# Mutating a minibinder against a bacterial AraC family transcriptional regulator

Target, an AraC family transcriptional regulator (possibly one domain of it): MQPKIITKPGFKIIGIEVRTSNPDEMSGKAKIGEIWQKFYSENILSKIPGKRGDAVLAAYTDYESDVNGAYSLIIGSEVDSLANIPAGLVGREIPAAKYAVFTSAGGAIPGVIIDVWKKIWDYKGAARAYQTDLEVYGKESRDPNNAQVEVYVSIR

Starting minibinder: NEEEERAYDAFFLLDKFMPVLLLFVKNKDDWSDETKEEFIEAAERFLEAIDEEAKRFSPEQREVVRRRVKEAREILKELRQ

All structures and binding outcomes here were predicted computationally, and none was measured in an experiment.

## Helix 1 and the target's tryptophans

In the D9R/F24M mutant, the predicted association with the target was much stronger than in the starting design. Both positions, on the binder's first helix, kept their partners: residue 9 lay against target W121 and residue 24 against target P144. Arginine may suit a tryptophan ring better than aspartate does, given its long chain and positive charge, but neither mutation was tested alone. The pair became the baseline.

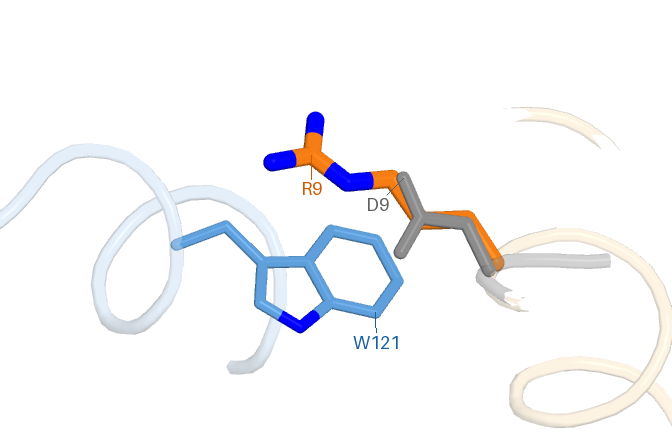
D9R beside target W121, with the old side chain gray, the new one orange and target residues blue, as in all the close-ups. Here and below, any dashes link polar atoms that lie close in one sampled model; the text goes by what most predictions agree on, which may be fewer bonds.

With F12T, the modelled association improved greatly. Threonine touched target W117 and W121, as phenylalanine had. Binder V20, L23 and V64 picked up target I113, R142 and M26, respectively, although binder Y8 and T35 lost hydrogen bonds. The smaller side chain may have let the helix settle more comfortably against the bulky tryptophans. F12T was carried forward.

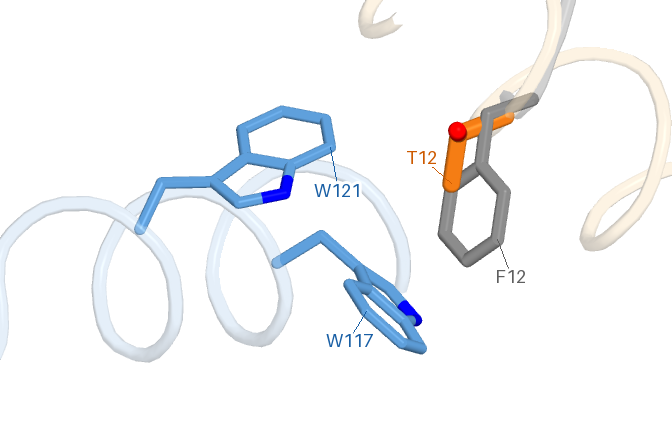
F12T with target W117 and W121.

With F11N and A42M applied, predicted binding was reduced. Asparagine still met target M26, but offered a polar amide in place of a hydrophobic ring. On helix 2, alanine had only grazed target I109 and P110, whereas methionine reached target A108. Binder V20 and F39 lost target I113 and I109, perhaps nudged away by the added bulk. The baseline stood.

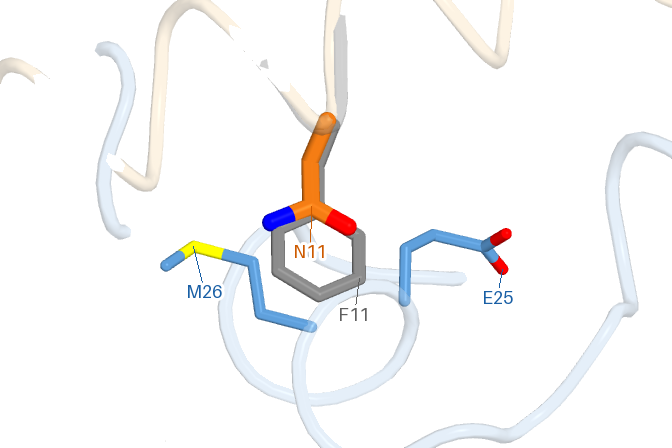
F11N with target E25 and M26.

When L13E and Q61L were introduced, the computed verdict was a severe impairment. Binder L13 had spanned target I114, W117 and W121, and glutamate retained only I114. Placing a charge on this hydrophobic patch probably cost more than was gained on helix 3, where L61 made fuller contact with target M26. Neither mutation was kept.

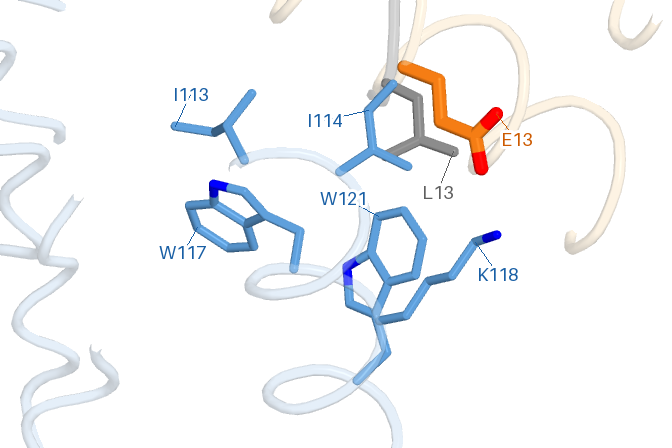
L13E with target I113, I114, W117, K118 and W121.

As a result of R9I, M24F and F39V, predicted affinity decreased, and the mutant was set aside. All three positions held their target partners: W121 for residue 9, P144 for residue 24, and I109 and P144 for residue 39. The contacts therefore did not explain the decline, though the mutant had removed both residues behind the first gain.

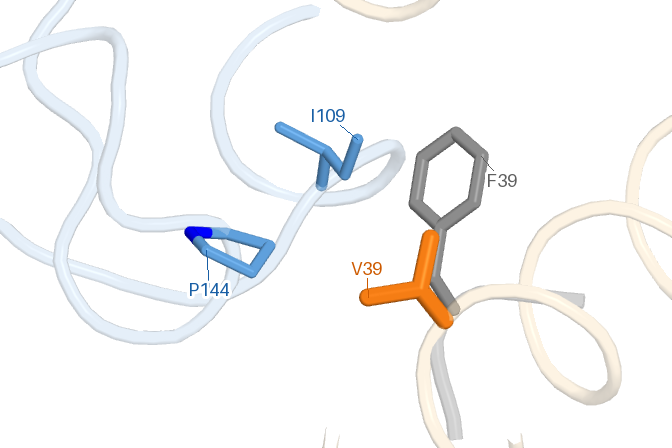
F39V with target I109 and P144.

## Polar contacts and the edges of the site

Mutant K16L/V64T, modelled against the target, showed a large loss in affinity and was dropped. Binder K16 had formed a salt bridge with target E135 and a hydrogen bond with target Y60. Leucine preserved the packing on target I113, W117 and E135 but could form neither bond, probably leaving those polar groups poorly satisfied. Residue 64 stayed against target M26 and S27.

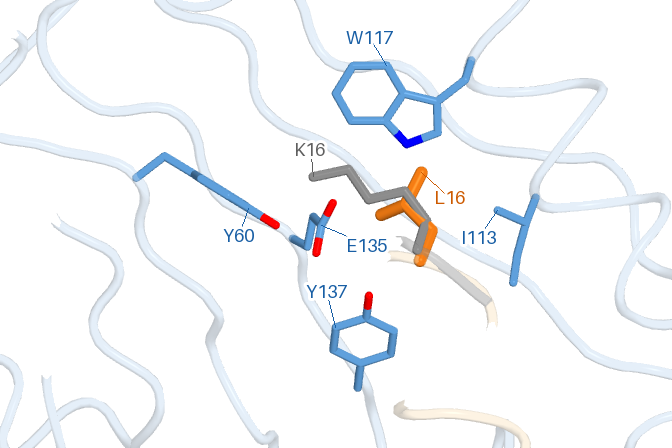
K16L with target Y60, I113, W117, E135 and Y137.

In the L23A/W31Y mutant, predicted binding was stronger than in the baseline. Alanine kept target Y40 but gave up target R142. In the binder's loop, tryptophan had rested on target R142, D143 and P144; tyrosine stayed on P144 and hydrogen-bonded to the R142 backbone. Trimming residue 23 may have made room for that bond. Both mutations entered the baseline.

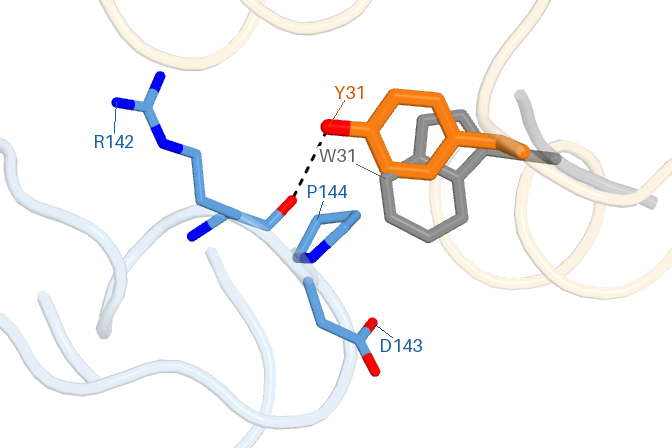
W31Y with target R142, D143 and P144.

With R9I and V64R, the modelled association deteriorated sharply, and no reliable bound arrangement emerged. Binder R9 had covered target W121, and binder V64 had touched target S27. This second setback involving R9I was consistent with a preference for arginine there, but a long, charged residue at 64 could also have been responsible. The baseline was unchanged.

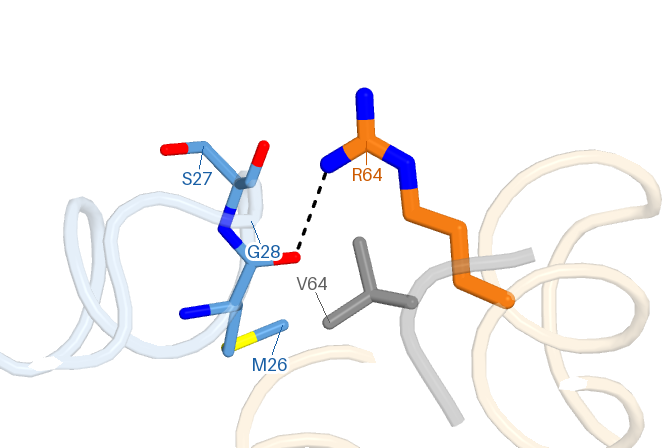
V64R with target M26, S27 and G28.

With F39L and V64T applied, predicted binding was roughly maintained, and the baseline stayed. Residue 39 traded target P144 for I109, while T64 added target M26 to its contact with S27. Other gains and losses, including the lost hydrogen bond from binder K26 to target N43, apparently cancelled. The tolerance of V64T here pointed to K16L as the likelier cause of that earlier mutant's loss.

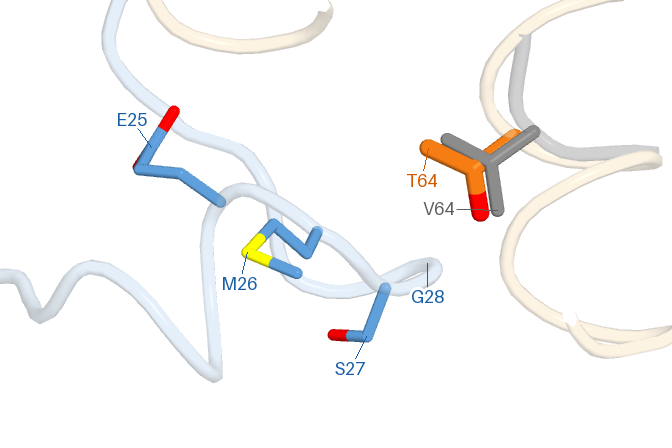
V64T with target E25, M26, S27 and G28.

## The hydrophobic face and its neighbors

When A7E, L13S and E38K were introduced, the predicted verdict was a heavy impairment, and none was retained. Residue 7 hardly reached target M26 in either form, and K38 touched target N145 without glutamate's hydrogen bond. S13, like E13 before it, kept target I114 but lost W117 and W121, and binder T12 also slipped off W117. Together, the two mutants suggested that position 13 needed leucine's hydrophobic bulk.

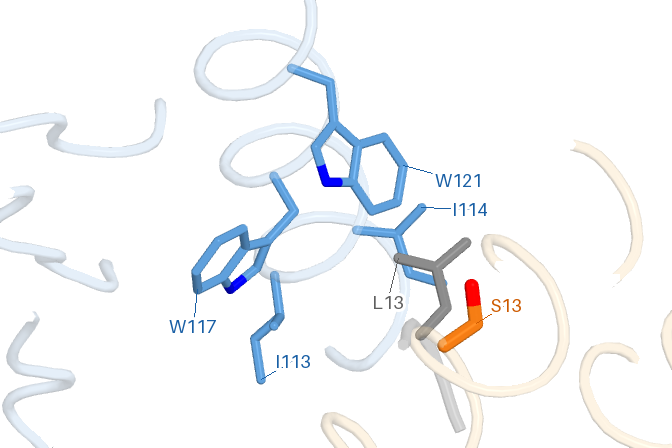
L13S with target I113, I114, W117 and W121.

As a result of T12S, F17Y and F46V, computed affinity fell steeply, leaving no dependable model of the complex. In the baseline, which stood, binder T12 lay on target W117 and W121, F17 on target I109 and P110, and F46 on target P110 and I114. Each mutation removed nonpolar surface or added polarity, a plausible liability here, but their effects could not be separated.

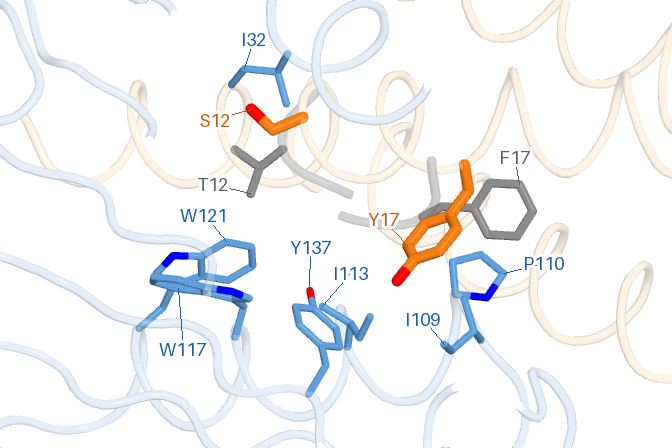
F17Y and T12S with target I32, I109, P110, I113, W117, W121 and Y137.

Mutant F11V/A23V/R68E showed a loss in predicted affinity and was not kept. The valines still touched target M26 and Y40, respectively, but binder Y8 lost target V67 and binder K26 stopped packing on Y40. Binder R68 had brushed target E25, whereas glutamate made no lasting contact, possibly because the two acids repelled each other.

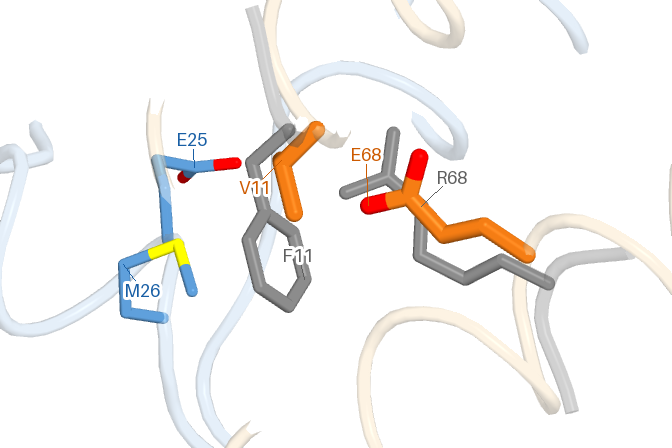
F11V and R68E with target E25 and M26.

In the V20Y/M24I/R68K mutant, the modelled interaction was stronger than in the baseline. Binder V20 had touched only target I109, while tyrosine extended to I113, Y137, S141 and V149 as well, apparently filling space that valine had left open. I24 remained on target P144, and K68 hydrogen-bonded to the backbone of target E25. The tyrosine offered the most obvious explanation, though it was not isolated. All three were carried forward.

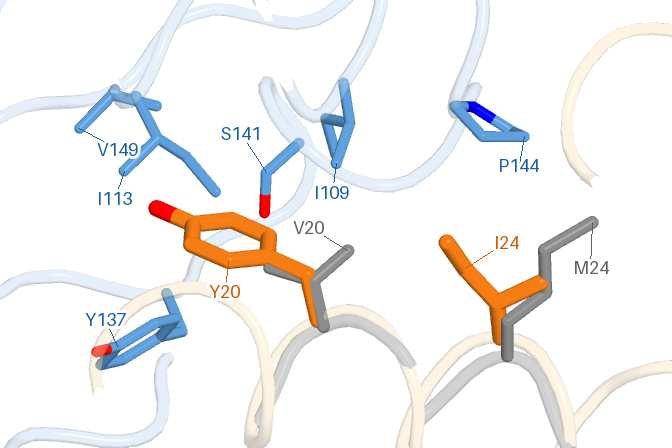
V20Y and M24I with target I109, I113, Y137, S141, P144 and V149.

With Y8F, D15N and N27F, the predicted association deteriorated greatly. Residue 8 kept target N22 but exchanged V67 for M26. N15 removed a negative charge near target E25, and residue 27 had no steady partner before or after. The binder shifted, forming salt bridges from its E2 and E5 to target K124 and R128, while its T12 left both tryptophans and its L13 left W121. The new charge pairs apparently could not replace that packing, and the baseline stood.

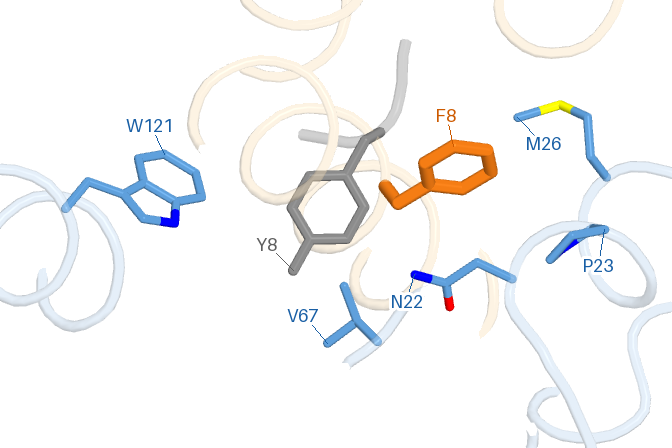
Y8F with target N22, P23, M26, V67 and W121.

With F17R and F46I applied, predicted binding was drastically reduced, and the binder found no convincing placement. Binder F17 had covered target I109, P110 and I113, with binder F46 alongside on P110 and I114. Arginine would bring a charge into this nonpolar patch, and isoleucine would cover less of it. Both mutants that replaced this phenylalanine pair had fared very poorly, and the pair stayed.

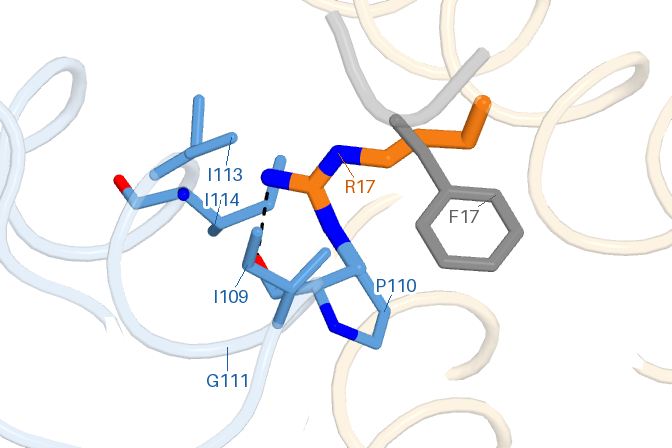
F17R with target I109, P110, G111, I113 and I114.

## The rim around target Y40 and N43

When M18F and K26H were introduced, the computed verdict was essentially no change. Binder M18 had skimmed target G33, and phenylalanine settled against G33 and Q37. H26 kept lysine's packing on target Y40 but lost its hydrogen bond to target N43. The changes may have offset each other, or both may have mattered little. The baseline was retained.

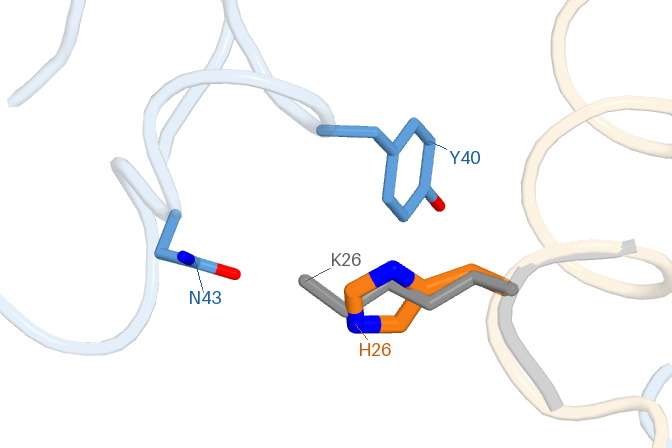
K26H with target Y40 and N43.

With K26H and E38K together, predicted affinity held, and the baseline again stayed. The binder's hydrogen bonds to target N43 and N145 disappeared, while H26 still touched Y40 and K38 touched N145. Such peripheral bonds probably added little, since water can replace them. This also made E38K an unlikely main cause of the loss in the mutant containing L13S.

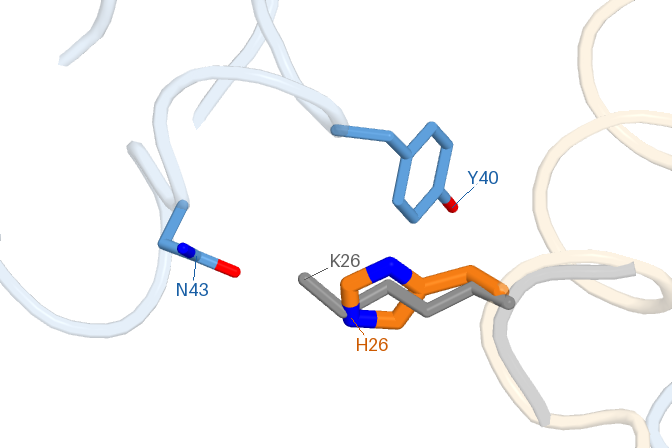
K26H with target Y40 and N43.

Mutant D15N/K26H showed no real change in predicted affinity and was not adopted. N15 removed the like charge near target E25 and touched target I32, but binder K68 lost its hydrogen bond to the E25 backbone. H26 again kept only target Y40. Relieving the repulsion brought no net gain, and its harmlessness here suggested that Y8F or N27F had driven the earlier shift.

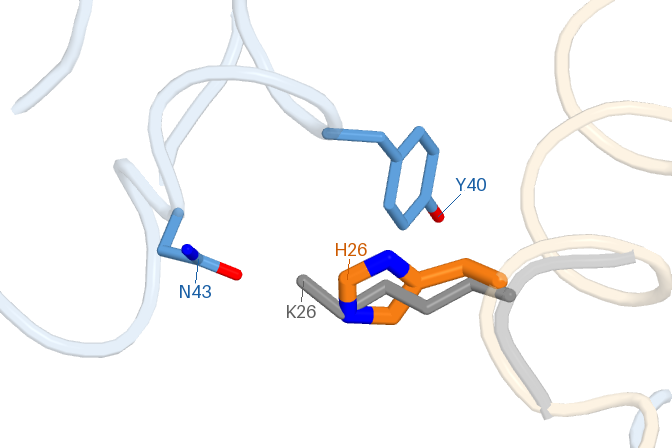
K26H with target Y40 and N43.

## What the predictions favored

The best design carried D9R, F12T, V20Y, L23A, F24I, W31Y and R68K. It was predicted to bind far better than the starting design, with a confidently modelled interface.

Final minibinder: NEEEERAYRAFTLLDKFMPYLLAIVKNKDDYSDETKEEFIEAAERFLEAIDEEAKRFSPEQREVVRRKVKEAREILKELRQ

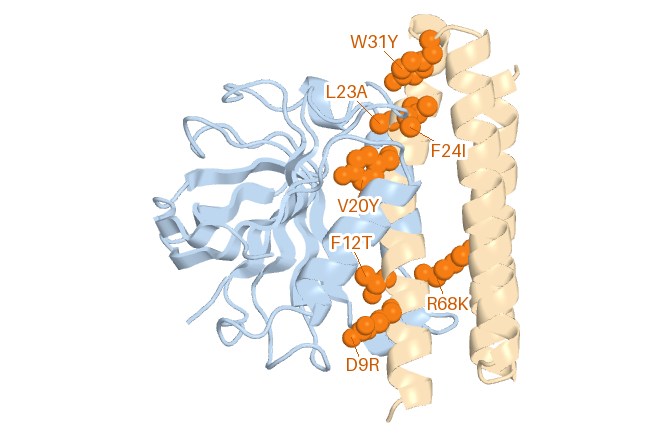
The whole final complex, with the target pale blue, the binder pale orange and side chains that differ from the start as orange spheres.

The predictions favored a binder whose first helix fitted closely over the target's hydrophobic patch. Target W117 and W121 were best met by a compact threonine at binder position 12 and leucine at 13, with arginine at 9 beside W121. Phenylalanines at 17 and 46 covered target I109, P110, I113 and I114, and tyrosine at 20 reached toward target Y137 and V149. Only position 12 was changed alone, so the other preferences were inferred from combined mutations.

Among polar contacts, the predictions most favored binder K16, paired with target E135 and Y60. Toward the edges, they favored alanine at 23 against target Y40, tyrosine at 31 bonding to the target R142 backbone, and lysine at 68 near target E25. Binder positions 15, 18, 26 and 38 tolerated the changes tried.

The predictions argued against a bulky ring at binder position 12, polar or charged residues at 13 and 17, a nonpolar residue at 16, smaller side chains at 11 and 46, and an acid at 68. Above all, they disfavored changes that pulled the binder off the target's tryptophans, even when new salt bridges formed elsewhere.